The nanobody covered a largely β-stranded surface of the bacterial protein ApaG, where phenylalanine and leucine side chains lay among threonines, serines and glutamates, bordered by loops. All structures and effects reported here came from a model's prediction of the interface, not from measurement.

Target sequence: MPQSEATTRGVRVHVSSEYSPAHSEPSRREWFFLYTVTIGNEGDRTVQLLQRHWVITDATGHIEEVRGPGVVGQQPVLRPGESFEYTSGCPLKTPFGSMHGSYQMLLDGGELFEAEIASFALSEPSTEH

Starting nanobody: EVQVVESGGGLVQPGGSLRLSCAASGFDPRVILVQVGWYRQAPGNQHERVAIISLRGATQYPDSVKGRFTISRDNAKNTGYLQMNSLKSEDTAVYYCATALVLVGKKDEPYWGQGTQVTVSS

Predicted complex (target, then binder):
């Protein structure tokens, strides 16, 4: 199962991805992937997720960027030791690709920083020996 | 068209219980309900989140309802539930369900219901 992890200023971002065959149609060049993100505050200050930035690359090298407020309609506030988990999806026109990006985080006291989302793969599992 | 419909509101005495339901429908069968959330709004206040549940079942509650409210979901029915126990007059509000859906698009925008009234009166 593809995964990645990075920690930026105490904010740990773990991602795992899985192919969703029920939501894919390869005969129409449609591959759908779910990704589950866990964001943990390992620091000693409260943080809030404000914005997301995704960079999505397919197998042909085409790049798409997604920016927006929050995640799944939420701008979670994480006290020290707290975490937030969500799942979302990524359609591709190829059976594999990758994602990476960042979250804009607000520290208590008003400072902003970017928490890294380390690159992870999106891949259709092989069924052949 | 996507529809989100809440039900289960009503009038209840302090200390009582209610179970709210949130049914999502009217979308492509390939759409995935990746989050269910419950929010409430009393007159003159902003929306307060009272529960969310992820696709994998992770839950989050504010301190004001923790231990009294339980969110759950039935993925086969695209339905979320909020069990509200030990209700207080402060819980009186319109309760809204918000869902995050993933479509063959690139956005996971929330879809809101129209709300269901919960009244806790002594």
């Amino acid at each position: 199962m593809p995964q990645s992890e990075a920690t930026t200023r105490g904010v740990r971002v773990h991602v795992s991805s899985e192919y969703s065959p029920a939501h894919s149609e390869p005969s129409r060049r449609e591959w759908f992937f779910l990704y589950t993100v866990t964001i943990g505050n390992e620091g000693d200050r409260t943080v809030q997720l404000l914005q997301r930035h995704w960079v999505i690359t397919d197998a042909t090298g085409h790049i798409e960027e997604v920016r927006g407020p929050g995640v799944v309609g939420q701008q979670p506030v994480l006290r020290p030791g707290e975490s937030f988990e969500y799942t979302s999806g990524c359609p591709l026109k190829t059976p594999f690709g990758s994602m990476h990006g960042s979250y804009q985080m607000l520290l208590d006291g008003g400072e902003l920083f970017e928490a890294e989302i380390a690159s992870f793969a999106l891949s259709e599992p092989s069924t052949e020996h | 068209e996507v529809q989100v419909v809440e039900s289960g509101g009503g009038l209840v005495q302090p200390g009582g219980s209610l179970r709210l339901s949130c049914a999502a429908s009217g979308f492509d069968p390939r759409v995935i309900l990746v989050q269910v959330g419950w929010y409430r709004q009393a007159p003159g206040n902003q929306h307060e989140r009272v529960a969310i549940i992820s696709l994998r079942g992770a839950t989050q509650y504010p301190d004001s309802v923790k231990g009294r409210f339980t969110i759950s979901r039935d993925n086969a029915k695209n339905t979320g539930y909020l069990q509200m126990n030990s209700l207080k007059s402060e819980d009186t509000a319109v309760y809204y369900c918000a869902t995050a859906l993933v479509l063959v698009g690139k956005k996971d925008e929330p879809y809101w219901g129209q709300g269901t009234q919960v009244t806790v009166s002594s």

Numbering is sequential along each chain and follows no antibody scheme. Every replacement was made in the binder, either in its framework or in one of its three binding loops (CDR1 to CDR3). Each step was built on and compared with the current lead, meaning the best design up to that point.

## Step 1: Arg56→Phe

Arg56 in CDR2 rested against target Thr36. We classed Arg56→Phe as a large loss in predicted binding, and it was dropped. The variant could not be placed reliably on the target. A rigid, nonpolar ring probably suited this polar, glutamate-flanked site less well than a flexible cation did.

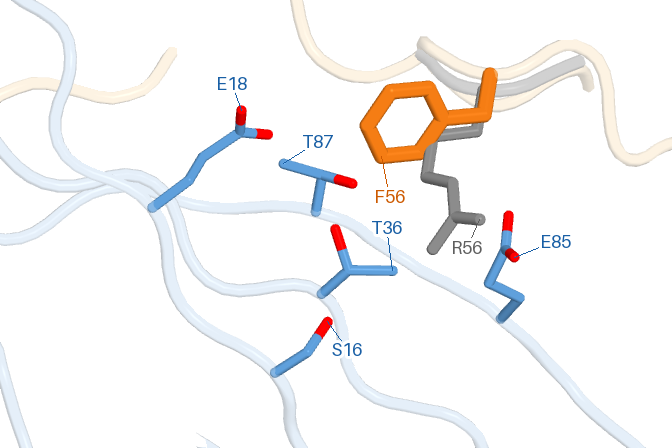
Arg56→Phe laid onto the earlier design's pose, with the old side chain gray, the new one orange, and target Glu18, Thr36 and Glu85 among the residues in blue. Dashes in these pictures mark polar contacts in a single prediction; only those that persist from model to model count as bonds in the text.

## Step 2: Val102→Ser

Val102 in CDR3 lay against target Phe32. Val102→Ser was predicted to leave binding about unchanged, and valine stayed. Serine only grazed target Phe32 and Gly89, and binder Ser54 lost its hydrogen bond to target Glu85. The valine contact therefore seemed to contribute little.

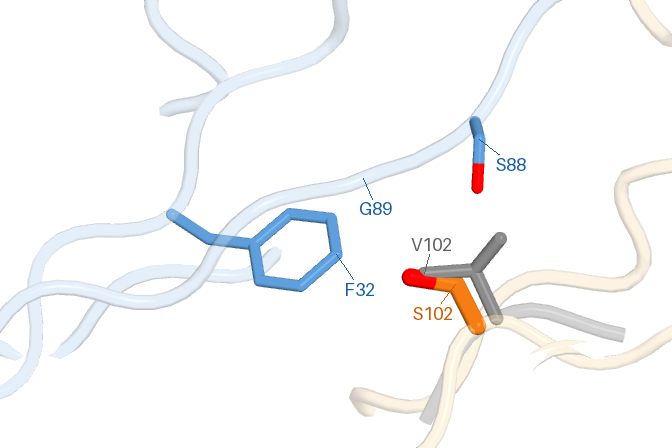
Val102→Ser beside target Phe32, Ser88 and Gly89.

## Step 3: Val31→Tyr + Lys106→Arg

Neither Val31 in CDR1 nor Lys106 in CDR3 had a consistent partner on the target. The Val31→Tyr + Lys106→Arg variant was expected to bind less well and was set aside. Tyr31 brushed target His23, while Arg106 found no lasting contact. These contacts did not explain the loss.

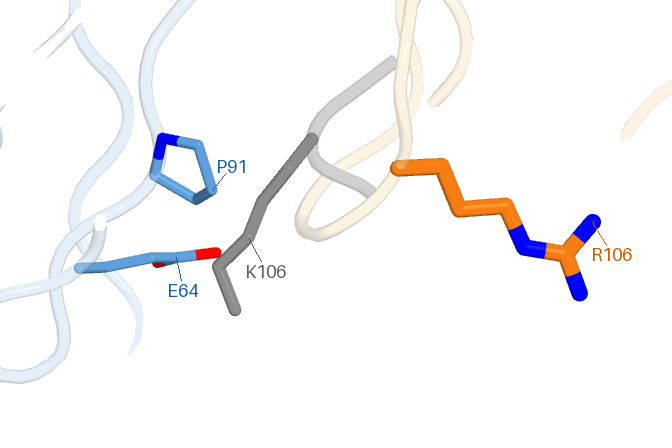
Lys106→Arg with target Glu64 and Pro91.

## Step 4: Val102→Tyr

Val102→Tyr put a large aromatic side chain where valine met target Phe32. Against the current lead, predicted binding was far weaker, and valine was retained. No dependable binding arrangement emerged. Since serine had been tolerated, excess bulk was a likelier cause than the added hydroxyl.

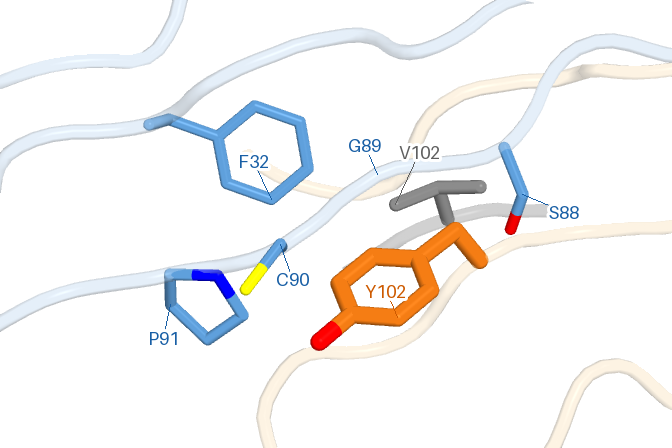
Val102→Tyr near target Phe32, Ser88, Gly89 and Pro91.

## Step 5: Gln35→Lys

Gln35 in CDR1 sat against target Val72. Computationally, the binder carrying Gln35→Lys bound much less favorably than the current lead and was discarded. Its position on the target became uncertain. Lysine may have brought a charge into an enclosed site, where shedding water costs more than it does for a neutral amide.

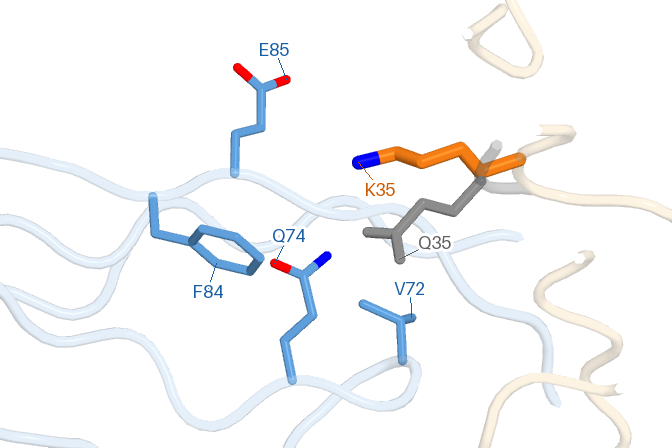
Gln35→Lys with target Val72, Gln74, Phe84 and Glu85.

## Step 6: Ala58→Asn + Gln60→Leu

In CDR2, Ala58 touched target Glu85 and Gln60 lay against target Phe84. We counted Ala58→Asn + Gln60→Leu as a loss for predicted binding, and neither was kept. Asn58 held the Glu85 contact and added a hydrogen bond, whereas Leu60 left Phe84 and only skimmed target Ser83. The lost packing may have outweighed the new bond, although the two replacements were not tested separately.

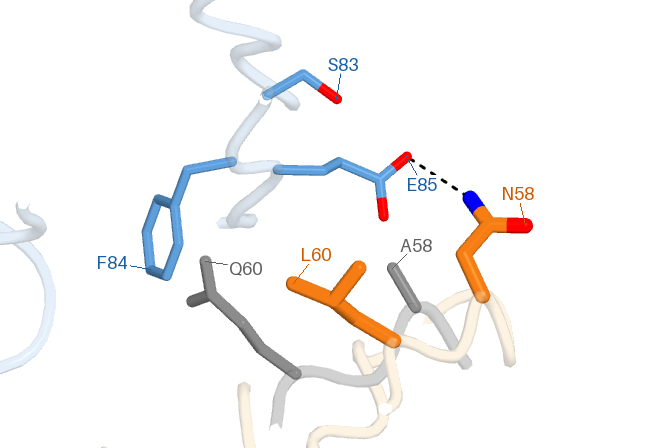
Ala58→Asn + Gln60→Leu along target Ser83, Phe84 and Glu85.

## Step 7: Arg30→Lys

Arg30 in CDR1 formed a salt bridge with target Glu30. In the computational screen, Arg30→Lys was predicted to make little difference to binding, so arginine remained. Lysine paired with target Glu25 instead, suggesting that one salt bridge could stand in for another here.

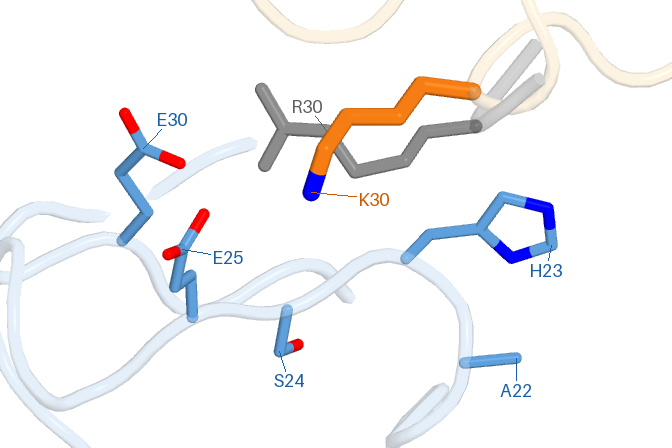
Arg30→Lys near target His23, Glu25 and Glu30.

## Step 8: Gln35→Tyr + Ala100→Val

Gln35 in CDR1 and Ala100 in CDR3 both contacted target Val72. For the Gln35→Tyr + Ala100→Val variant, the prediction was much poorer binding, and the current lead stood. The model gave no trustworthy complex. Enlarging two side chains around the same valine could have overcrowded it, though either alone might have been responsible.

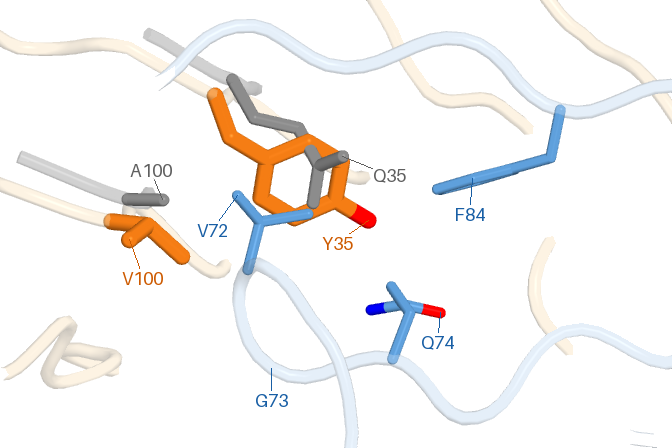
Gln35→Tyr + Ala100→Val around target Val72, Gly73 and Gln74.

## Step 9: Ile32→Ser + Val34→Ser

In CDR1, Ile32 nestled against target His23 and Phe32, and Val34 against target Thr87. Relative to the current lead, Ile32→Ser + Val34→Ser gave far weaker modelled binding and was rejected. The binder had no well-defined placement. Two small polar side chains probably removed too much of the loop's hydrophobic surface.

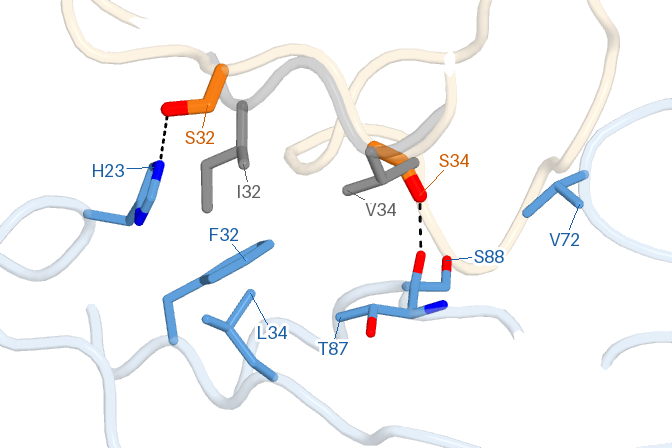
Ile32→Ser + Val34→Ser facing target His23, Phe32, Leu34 and Thr87.

## Step 10: Leu55→Asp

Leu55 in CDR2 covered target Leu34 and Thr87. The binder carrying Leu55→Asp was computed to bind far less favorably than the current lead, which kept its leucine. No reliable interface was obtained. A short, charged carboxylate was presumably a poor match for this largely nonpolar patch.

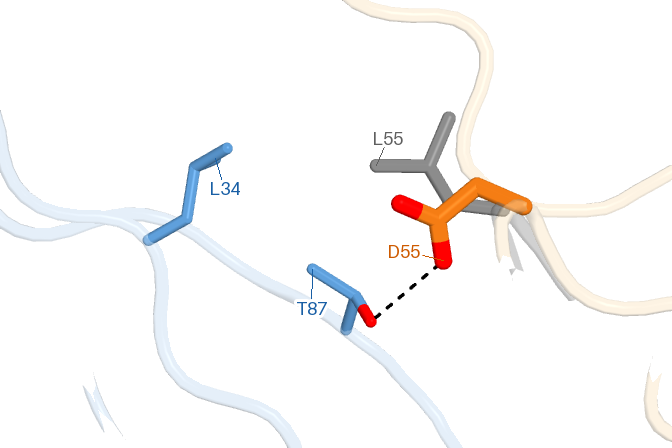
Leu55→Asp opposite target Leu34 and Thr87.

## Step 11: Lys106→Gly + Asp108→His

In CDR3, Lys106 had no stable contact, while Asp108 formed a salt bridge with target Arg52, touched target Val72 and hydrogen-bonded to target Ser88. We classed Lys106→Gly + Asp108→His as a gain in predicted binding, and the variant became the current lead.

His108 preserved the Val72 and Ser88 interactions without the salt bridge. Gly106 lightly touched target Gly89 and Pro91, and binder Val102 came away from target Phe32. Glycine's flexibility may have let the loop settle differently, but neither replacement could be credited alone.

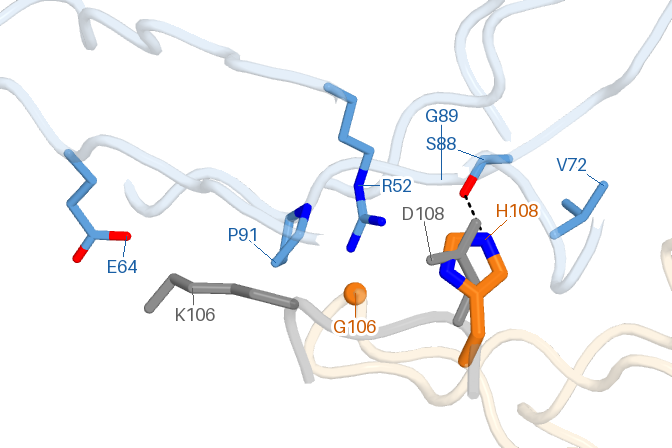
Lys106→Gly + Asp108→His with target Arg52, Val72, Ser88, Gly89 and Pro91.

## Step 12: Val102→Leu + Pro110→Thr

Val102 now rested on target Ser88, and Pro110, also in CDR3, made no persistent contact. Val102→Leu + Pro110→Thr was predicted to strengthen binding, and both were carried forward.

Leu102 spanned target Phe32, Ser88 and Gly89, while Thr110 had no steady partner. Binder Arg30 exchanged its salt bridge with target Glu30 for packing and a backbone hydrogen bond with target His23. Binder Ile32 and Val34 lost their packing against target Phe32 and Thr87, respectively. Leucine plausibly offered more reach than valine without tyrosine's bulk, although removing the proline could also have helped.

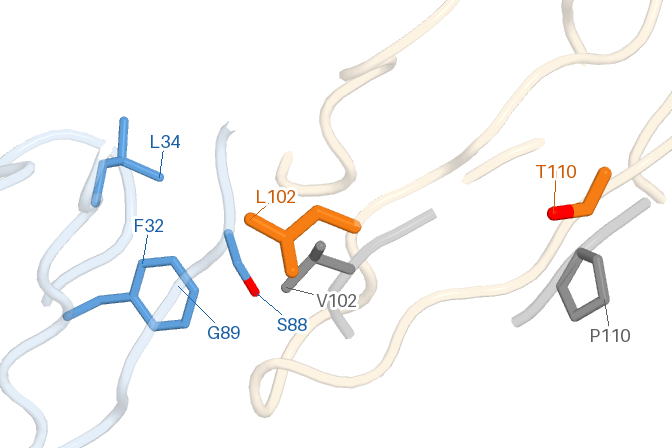
Val102→Leu + Pro110→Thr with target Phe32, Leu34, Ser88 and Gly89.

## Step 13: Pro29→Thr + Arg56→Leu

Pro29 in CDR1 lacked a regular contact, whereas Arg56 both lay against and hydrogen-bonded to target Thr36. The Pro29→Thr + Arg56→Leu variant was expected to bind much worse and was not retained. Thr29 grazed target His23, and Leu56 kept the packing but not the hydrogen bond. Together with step 1, this suggested that position 56 needed arginine's polar, charged tip, though the proline's loss may have contributed.

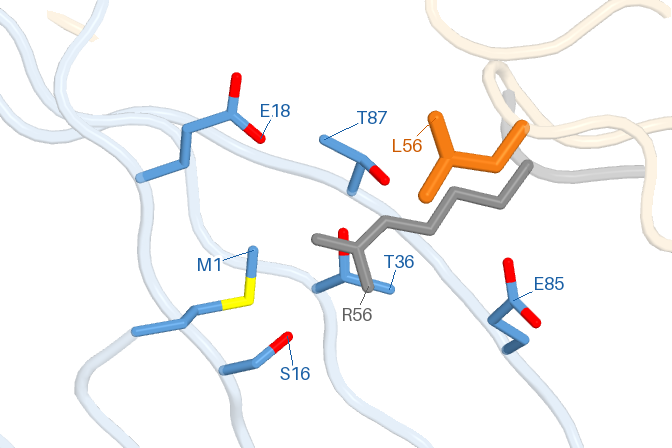
Arg56→Leu near target Ser16, Glu18, Thr36 and Glu85.

## Step 14: Ser54→Lys

Ser54 in CDR2 hydrogen-bonded to target Glu85. Compared with the current lead, Ser54→Lys was far weaker in predicted binding and was dropped. The model could not settle on a bound arrangement. Although lysine complements glutamate in charge, it was probably too long for the space that serine occupied.

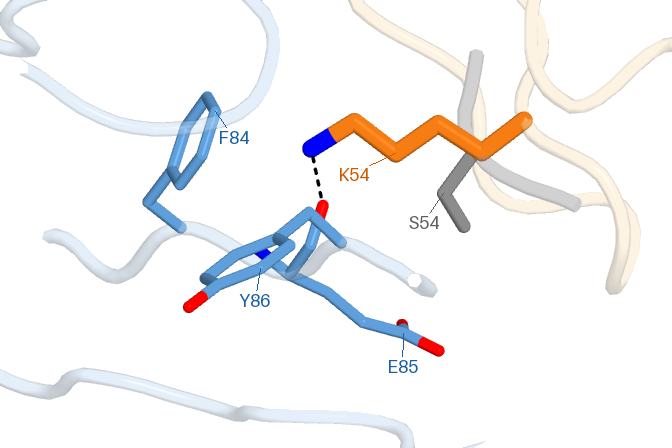
Ser54→Lys beside target Phe84, Glu85 and Tyr86.

## Step 15: Gln35→Leu + Leu102→Gln

Gln35 now touched and hydrogen-bonded to target Gln74, while Leu102 covered target Phe32, Ser88 and Gly89. Computationally, the binder carrying Gln35→Leu + Leu102→Gln bound much less favorably, leaving the current lead unchanged.

Leu35 contacted target Val72 and Gln74 without a hydrogen bond. Gln102 stayed against Phe32 and Gly89 and hydrogen-bonded to Ser88. Contacts shifted across CDR1, with binder Arg30 returning from target His23 to target Glu30. Every variant lacking Gln35 had fared badly, which pointed to its amide, but added polarity at position 102 could have shared the blame.

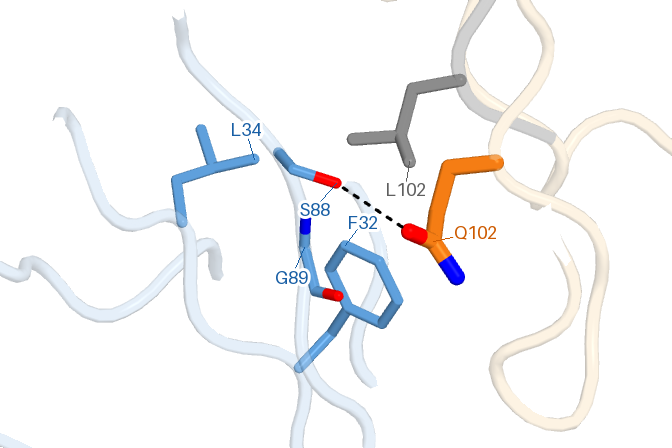
Leu102→Gln with target Phe32, Leu34, Ser88 and Gly89.

## Step 16: Gly105→Ser

Gly105 in CDR3 made glancing contact with target Phe32 and Pro91. We counted Gly105→Ser as a gain for predicted binding, and it entered the current lead. Serine itself only brushed Pro91. Elsewhere, binder Gln35 and Gln60 regained packing against target Val72 and Phe84, respectively, and the hydrogen bond from binder His108 to target Ser88, which had lapsed, returned. The benefit was therefore probably indirect, perhaps through a less flexible loop.

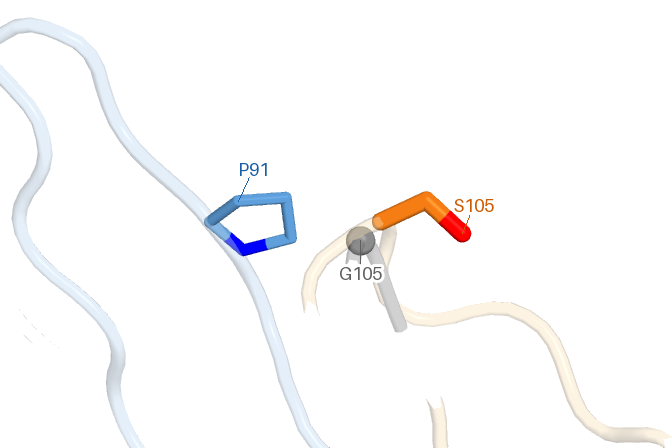
Gly105→Ser next to target Pro91.

## Step 17: Val34→Ile

Binder Val34 lay just within reach of target Val72 and Thr87. Val34→Ile was predicted to leave binding about the same and was not adopted. Isoleucine packed against Val72, and binder Gln35 gained a hydrogen bond to that residue's backbone, but binder His108 lost both its packing and its hydrogen bond with target Ser88. These changes may have cancelled out.

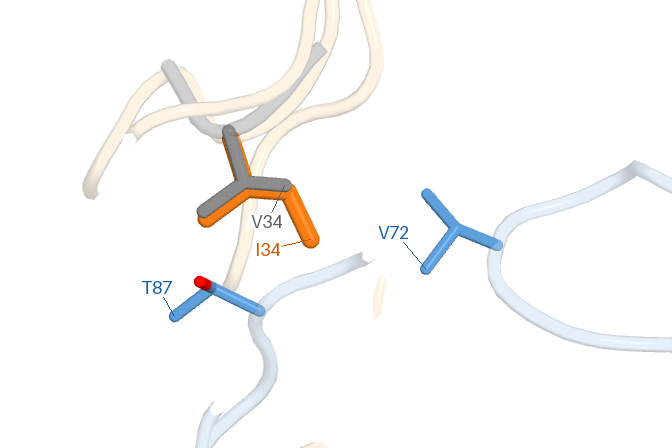
Val34→Ile with target Val72 and Thr87.

## The resulting design

The best design was that of step 16, with predicted binding far stronger than at the start and a confidently modelled interface. It carried Val102→Leu + Gly105→Ser + Lys106→Gly + Asp108→His + Pro110→Thr, all in CDR3.

Final sequence: EVQVVESGGGLVQPGGSLRLSCAASGFDPRVILVQVGWYRQAPGNQHERVAIISLRGATQYPDSVKGRFTISRDNAKNTGYLQMNSLKSEDTAVYYCATALLLVSGKHETYWGQGTQVTVSS

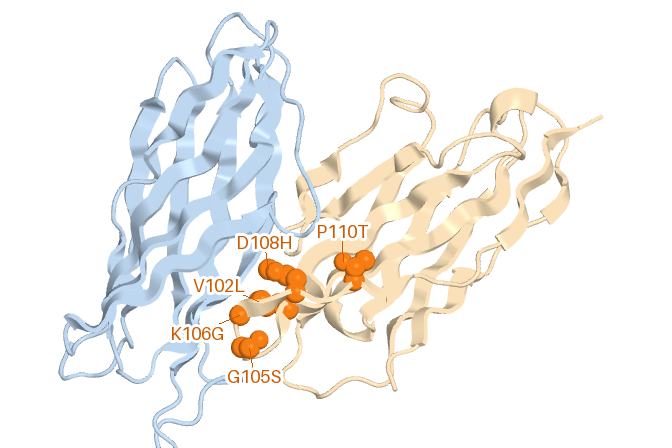
The whole final complex, with the target pale blue, the binder pale orange and the side chains that differ from the start as orange spheres.

In CDR1 and CDR2, the predictions favored keeping the existing chemistry. This meant a neutral amide at binder position 35 against target Val72 and Gln74, a small hydrogen-bond donor at 54 for target Glu85, and arginine at 56 over target Thr36. Hydrophobic side chains appeared preferable at 55, against target Thr87, and probably at 32, against target His23 and Leu34. Binder Ile52 and Gln60 covered target Phe84. In the framework, which was never varied, Tyr39 and Arg49 hydrogen-bonded to target Gln74, and Asp63 paired with target Arg79 despite the like charge of binder Lys66 nearby.

In CDR3, the predictions favored serine at 105 and, on the evidence of paired replacements, leucine at 102 across target Phe32, Ser88 and Gly89, glycine at 106, and histidine at 108 against target Val72 and Ser88. The salt bridges to target Glu30 and Arg52 appeared dispensable. The predictions argued against lysine at binder positions 35 or 54, a negative charge at 55, nonpolar residues at 56, a bulky aromatic at 102, and small polar residues at both 32 and 34.